The starting design is a nanobody modelled against a bacterial toxin. Its CDR1 and CDR2 rest on a helical stretch of the target, while CDR3 reaches from there to the neighbouring strands and loops. The structures are computed, and every verdict on binding is a prediction drawn from them, with nothing measured.

Toxin: MPIYKFTAKAQQDLTRIIHYTVEMWGQVQATTYIDGLESRAESLAQTPKIAKPCPDIYTGLRCFPYENHLLYFMEAPHGITIVRVLHEGMNPALHLEDAQNYKSKG

Starting nanobody: QVKLEESGGGLVQAGGSLRLSCAASERTASRSPMAWFRQAPGAEREFVAVINVNGDRTYYADSVKGRFTISRDNAKVTVYLQMNNLKREDTAVYFCAVLSPGGYYLYARNVKYWGQGTQVTVSS

Here is the predicted structure of the unmutated complex.
């Protein structure tokens, strides 16, 4: 079974999303949001090519939406590795230096 | 579908006060953060204030801090904006908003439901 993994930076992104969503909507809605985001990540691990390539940012990078966020990921031998989870209003080029570094490590 | 109806706008002299109200048609709005945005002619809608679901956290645009106060009454499914010491720069249509899940309050595109707006005009 293909699996998804998060980089350390993507885990930090999730932590910020969790904290903000708990603060604004409360714990139940925050849990629902994060569960849905991880369910989307699981689906992408099974069929990563449904996501758009983002070659303007980095070759091999793909992105796919969940609600108000975009999951940025690379394919990997075991499935996918999510390198960032950014709010859709953010400029991905300013926040994705780690994606370039991930490919060199990989 | 949630309908949002703003009231309380009008013409006021600089230094004056107004209180805006926004009533929601569905109780589900009480489970979401609510916000006020405003739009001056020829400008984009800009964030003014937001209140979290419980009412215990509020955030304001720098231009209105100390003058505006957002509050909510979840029993009435209503959000309020108390605007004091009004300035000519506050002239705008004010919109009530319900945020979409996980959305950041600074971005109008993260709003799930908009009201029709109420005009606030501050004269000299």
């Amino acid at each position: 079974m293909p699996i998804y993994k998060f980089t350390a930076k993507a885990q930090q992104d999730l932590t910020r999303i969790i904290h903000y969503t708990v603060e604004m909507w409360g714990q139940v809605q925050a849990t629902t949001y994060i569960d849905g985001l991880e369910s989307r990540a699981e689906s992408l691990a099974q069929t990563p090519k449904i996501a758009k390539p983002c070659p303007d940012i980095y070759t091999g990078l793909r992105c796919f939406p969940y609600e108000n966020h975009l999951l940025y990921f690379m394919e990997a031998p075991h499935g996918i590795t999510i390198v960032r989870v950014l709010h859709e209003g953010m400029n991905p080029a300013l926040h994705l230096e780690d994606a370039q570094n991930y490919k060199s490590k990989g | 579908q949630v309908k949002l109806e703003e009231s309380g706008g009008g013409l006021v002299q600089a230094g004056g006060s107004l209180r805006l109200s926004c009533a929601a048609s569905e109780r589900t709005a009480s489970r979401s953060p609510m916000a006020w945005f405003r739009q001056a002619p020829g400008a984009e809608r800009e964030f003014v204030a937001v209140i979290n679901v419980n009412g215990d956290r509020t955030y304001y645009a720098d231009s209105v801090k100390g003058r505006f106060t957002i509050s909510r009454d979840n029993a009435k499914v209503t959000v309020y904006l108390q605007m004091n010491n009004l300035k000519r720069e506050d002239t705008a249509v004010y919109f009530c908003a319900v945020l979409s899940p996980g959305g950041y309050y600074l971005y109008a595109r993260n709003v799930k439901y908009w009201g029709q707006g109420t005009q606030v005009t501050v004269s000299s």

Numbering runs sequentially along each chain, without an antibody scheme. The binder's P33, V50, N52, V53 and L99 gather around toxin M24 and W25, and its R57 and Y59 meet toxin E23. CDR3 hydrogen-bonds to toxin Y20, N68 and H87, largely through its backbone. All swaps are in the binder, and each mutant is compared with its parent, the best design so far.

## S32Y and Y104R

In CDR1, S32 grazes toxin W25. In CDR3, Y104 lies against toxin Y20, H87 and M90, with a backbone hydrogen bond to H87. For predicted binding, S32Y with Y104R makes the nanobody inferior to the parent. Y32 adds no real contact, and R104 keeps everything but M90. That lost packing may contribute, though neither swap is isolated.

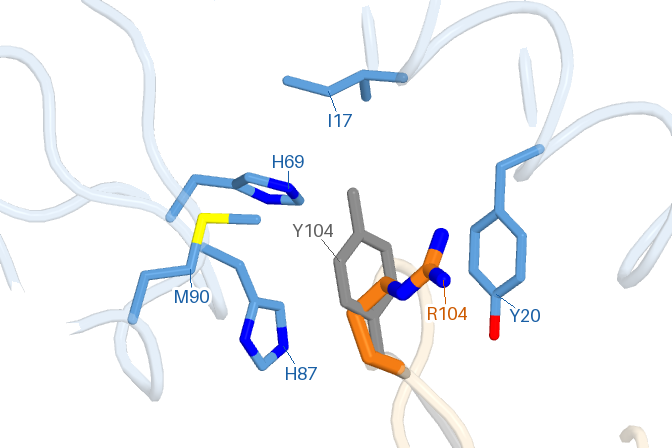
Y104R, with the old side chain gray, the new one orange, and toxin I17, Y20, H69, H87 and M90 blue. In every panel, a dashed line is a polar contact in that particular model; the text counts only contacts that most of the models share.

## P33N, R57S, S100R and G103S

P33 rests on toxin M24 and W25, and R57 on toxin E23, while S100 and the G103 backbone hydrogen-bond to toxin N68 and Y20, respectively. Modelling these swaps suggests far poorer binding. No reliable pose emerges, so I can only guess that a polar asparagine suits the hydrophobic patch badly, or that arginine crowds the serine's site.

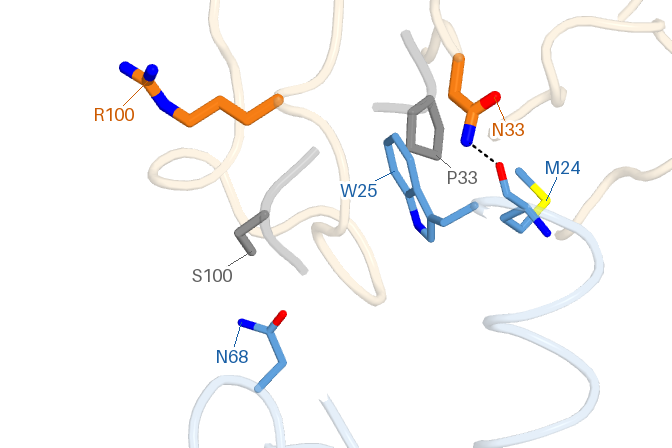
P33N and S100R beside toxin M24, W25 and N68.

## S32Y and R57K

S32Y enlarges the serine near toxin W25, and R57K keeps the positive charge of the CDR2 residue lying against toxin E23. As I read the prediction, the pair is a loss for binding. K57 still meets E23 and Y32 only brushes W25, but binder L99 loses its packing on that tryptophan, which may be the cost.

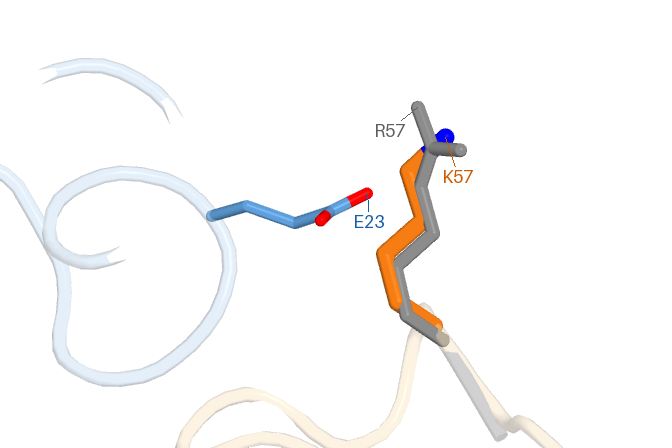
R57K next to toxin E23.

## L99Y, S100K, Y105G and R109P

Within CDR3, L99 touches toxin W25, S100 bonds to toxin N68, Y105 both packs and bonds with toxin Y20, and R109 leans on toxin E88. These swaps are predicted to leave the binder far inferior to the parent. It cannot be placed with confidence. Trading a ring for glycine while adding a proline could well reshape the loop.

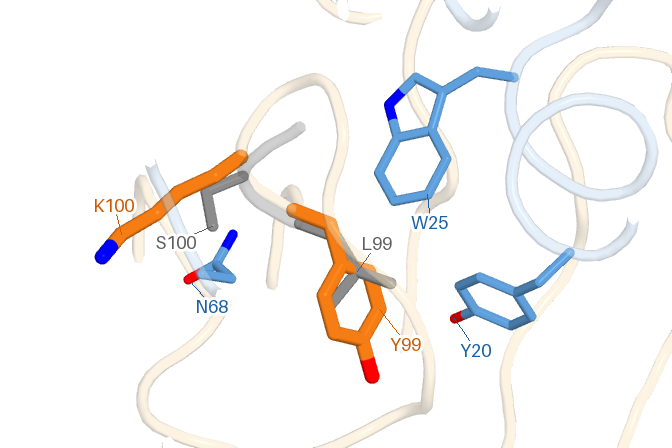
S100K and L99Y laid onto the parent's pose, with toxin Y20, W25 and N68.

## S100A and N110I

S100 and N110 both hydrogen-bond to toxin N68, and N110 also bonds to toxin H87. The calculation for S100A with N110I suggests much poorer binding. There is no trustworthy complex to inspect, but neither new side chain can hydrogen-bond, so I suspect this polar patch is left short of partners.

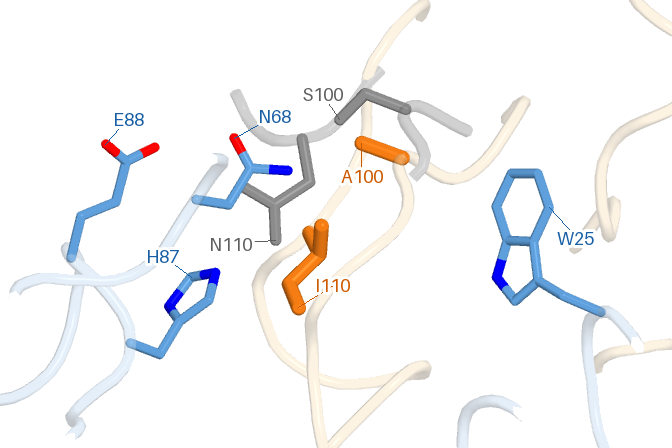
N110I and S100A near toxin W25, N68, H87 and E88.

## Y104R and N110D

Y104R replaces the ring against toxin Y20, H87 and M90, and N110D puts a charge on the partner of toxin N68 and H87. To my eye, this is a non-event for predicted binding, and the parent stays. R104 loses M90 and its backbone bond to H87. D110 touches both old partners but bonds only to H87. Elsewhere, binder Y59 gains contact with toxin M24, and binder R31 loses its bond to toxin Q29. The contacts do not show why this balances out.

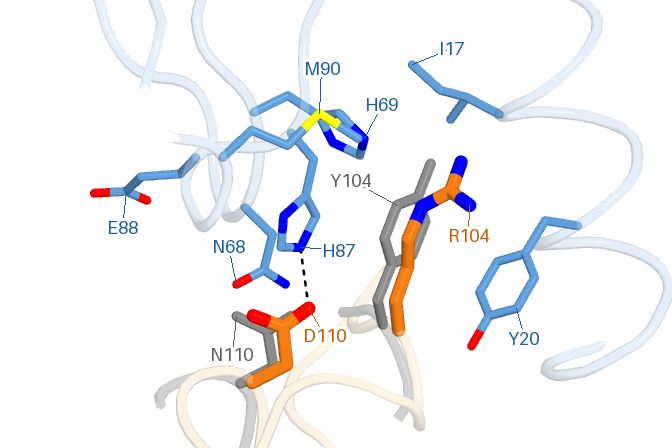
Y104R and N110D among toxin Y20, N68, H87, E88 and M90.

## R31S, G102Q, G103E and Y107M

The backbones of R31 and G103 bond to toxin Q29 and Y20, respectively, and Y107 rests on toxin H87. G102 sits just within reach of toxin Y20, T21, W25, Y33, N68, H69 and H87. These swaps are expected to make the binder much weaker than the parent. No convincing pose remains. So enclosed a glycine probably leaves little room for glutamine, though the other changes may also matter.

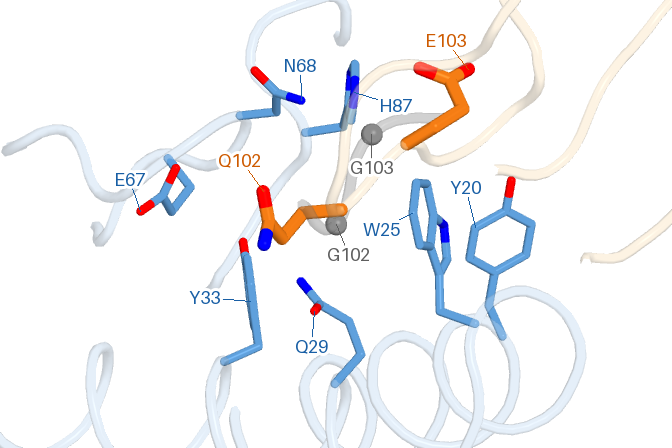
G102Q and G103E amid toxin Y20, W25, Y33, N68 and H87.

## Y59V and Y104R

Y59 in CDR2 lies against toxin E23 and hydrogen-bonds to it, while Y104 covers toxin Y20, H87 and M90. Modelling Y59V with Y104R points to poorer binding. V59 makes no lasting contact, and R104 keeps only its packing on Y20 and H87. Valine is short and has no hydroxyl, so the lost hold on E23 is a plausible cause.

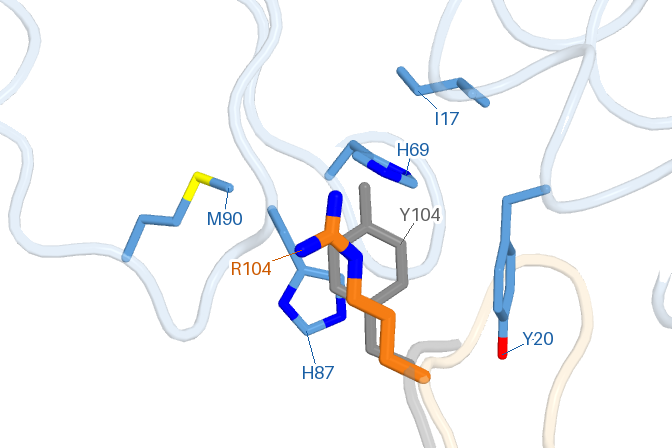
Y104R with toxin I17, Y20, H69, H87 and M90.

## P33D, G102T, Y105T and Y107I

P33 sits on toxin M24 and W25, G102 is the enclosed glycine, and Y105 and Y107 meet toxin Y20 and H87, respectively. I read these swaps as a large predicted loss for binding. The model finds no dependable placement. A charge against hydrophobic residues, a crowded loop tip and the missing rings are all possible reasons.

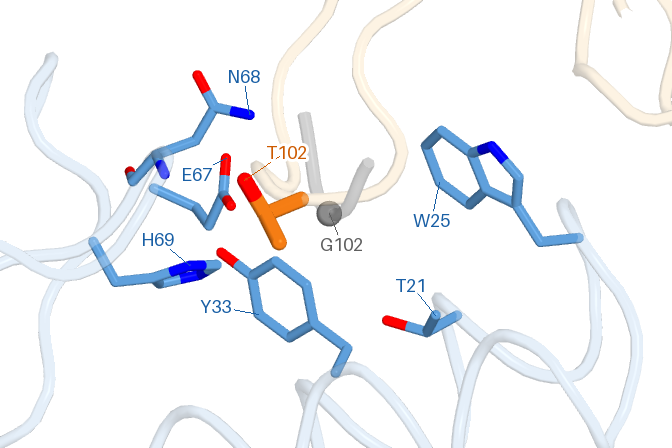
G102T laid onto the parent's pose, with toxin T21, W25, Y33, E67, N68 and H69.

## G102T and G103K

Here only the glycines change: G102, lightly touching the toxin all around, and G103, whose backbone bonds to toxin Y20. In computed binding, the mutant is far inferior to the parent, and its pose is uncertain. At least one glycine seems necessary, presumably for its small size or for backbone angles that other residues adopt reluctantly.

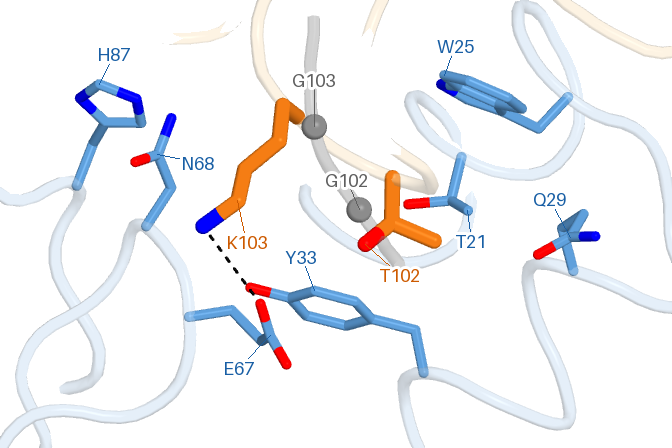
G102T and G103K near toxin T21, W25, Y33, N68 and H87.

## V53L, Y59Q, S100P and P101A

V53 shares a main-chain hydrogen bond with toxin M24 and packs against it and toxin W25. Y59 bonds to toxin E23, S100 and P101 bond to toxin N68, and P101 also touches toxin Y33. The calculation suggests far poorer binding for this set, with no credible pose. Moving the proline one place earlier may distort CDR3, but the CDR2 swaps cannot be excluded.

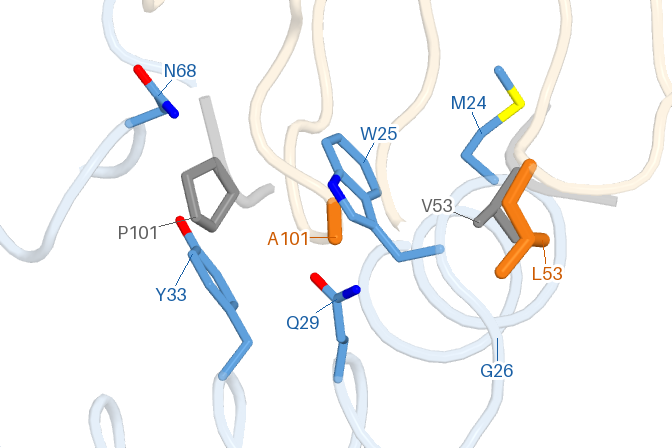
V53L and P101A laid onto the parent's pose, with toxin M24, W25, Y33 and N68.

## S100R and N110P

These swaps replace the serine that bonds to toxin N68 and the asparagine that bridges toxin N68 and H87. The way I see it, they are a heavy loss for predicted binding. The mutant has no settled pose. Proline cannot reproduce the asparagine's side-chain bonds, and arginine is probably too long to stand in for serine.

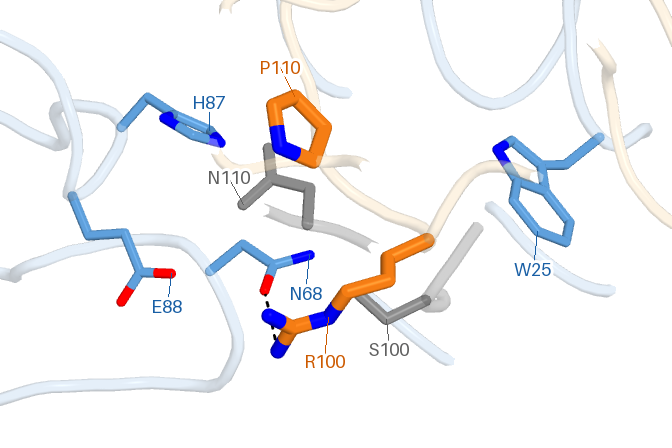
S100R and N110P beside toxin W25, N68, H87 and E88.

## S32F, P33W, S100Y and R109E

S32 skims toxin W25, P33 packs against toxin M24 and W25, S100 bonds to toxin N68, and R109 touches toxin E88. Together the swaps are predicted to make a far weaker binder than the parent. Without a reliable complex, I can only suspect excess bulk at 33 and 100, or repulsion between the new glutamate and E88.

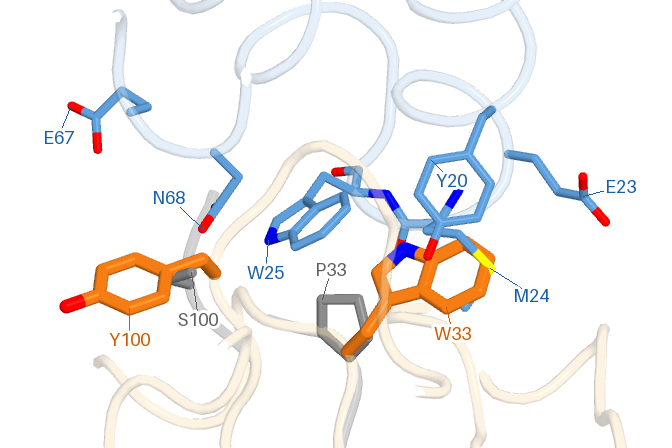
P33W and S100Y laid onto the parent's pose, with toxin Y20, E23, M24, W25 and N68.

## Y104R and L106D

Y104 contacts toxin Y20, H87 and M90, whereas nearby L106 has no stable contact with the target. Modelling Y104R with L106D suggests better binding, and this mutant becomes the parent. R104 now packs only against H87, and D106 stays off the toxin, so the contacts do not explain the gain. Since Y104R brought no improvement with other partners, the aspartate or the pairing may matter, perhaps by favoring a suitable loop shape.

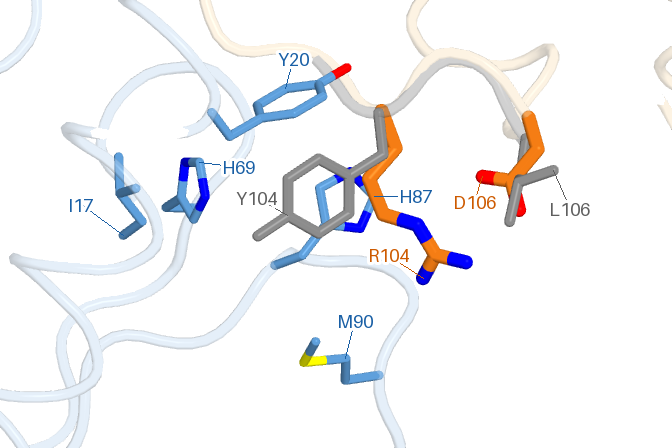
Y104R and L106D with toxin I17, Y20, H69, H87 and M90.

## S32N and R104G

In the new parent, S32 still grazes toxin W25, and R104 lies against toxin H87. I take S32N with R104G to be a large loss in predicted binding. No pose is secure. Glycine removes the side chain that meets H87 and may loosen an already glycine-rich loop tip, although S32N could contribute.

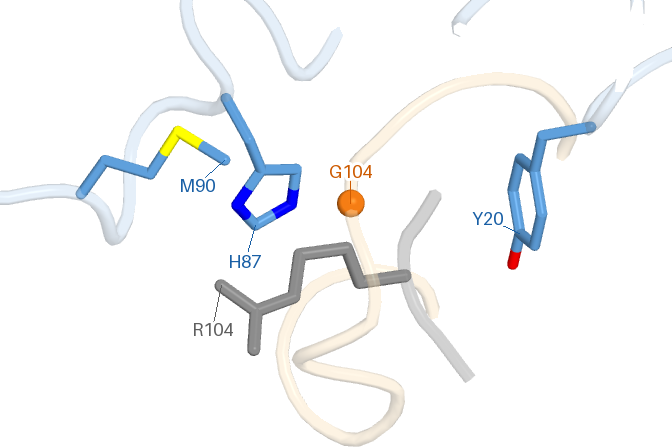
R104G laid onto the parent's pose, with toxin Y20, H87 and M90.

## A29V, S32Y, P33A and N110D

In CDR1, A29 makes no steady contact, S32 brushes toxin W25, and P33 rests on toxin M24 and W25. In CDR3, N110 bonds to toxin N68 and H87. For predicted binding, these swaps make the nanobody superior to the parent, and all four are carried forward.

Y32 now packs properly against W25, A33 keeps the proline's contacts, and V29 stays clear. Binder L99 gains a backbone bond to W25, and binder P101 packs there too. D110 keeps the H87 bond but lies near the like charge of toxin E88. Neither it nor binder S100 now bonds to N68, and binder Y59 loses its packing on toxin E23. My inference is that closer wrapping of W25 outweighs these costs. Alanine at 33 may let Y32 settle as it did not beside proline, but no mutant isolates that.

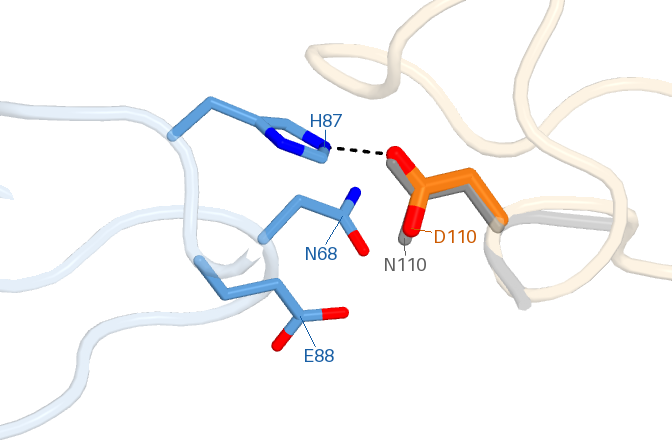
N110D beside toxin N68, H87 and E88.

## I51L, L99Y, P101E and Y105N

I51 only just reaches toxin M24. L99 and P101 pack against toxin W25, with backbone bonds to W25 and toxin N68, respectively, and Y105 holds toxin Y20. Modelling these swaps suggests much poorer binding, so the parent stays. No pose can be trusted. A charge beside the tryptophan and the loss of the ring against Y20 are plausible causes.

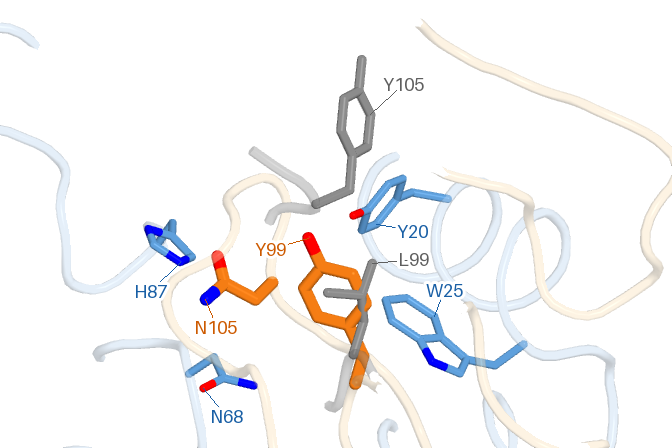
Y105N and L99Y laid onto the parent's pose, with toxin Y20, W25, N68 and H87.

## What the toxin wants from a binder

The best design carries A29V, S32Y, P33A, Y104R, L106D and N110D. Its interface is modelled with confidence, and it is predicted to bind far better than the start.

Final nanobody: QVKLEESGGGLVQAGGSLRLSCAASERTVSRYAMAWFRQAPGAEREFVAVINVNGDRTYYADSVKGRFTISRDNAKVTVYLQMNNLKREDTAVYFCAVLSPGGRYDYARDVKYWGQGTQVTVSS

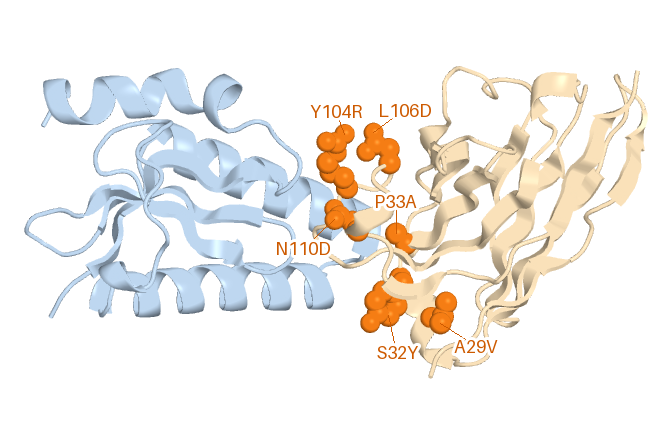
The final complex, with the toxin pale blue, the binder pale orange, and side chains that differ from the start as orange spheres.

The predictions favor a snug, mostly hydrophobic cover over toxin M24 and W25, built from binder Y32, a small nonpolar residue at 33, V50, N52, V53, L99 and P101. Tyrosine at 32 packs well only in some contexts. Toxin E23 is served by binder R57, a salt bridge in the final model, and by a hydrogen bond from binder Y59.

In CDR3, they favor glycines at 102 and 103, tyrosines at 105 and 107 against toxin Y20 and H87, and arginine at 104 paired with aspartate at 106. Position 110 suits a short polar residue, asparagine or aspartate, that can bond to H87.

They disfavor replacing both glycines. Every mutant that changes S100, removes the ring at 105, strips the side chain at 104, or puts a polar or bulky residue at 33 is also predicted to bind far worse, although those swaps always come with others that may share the blame.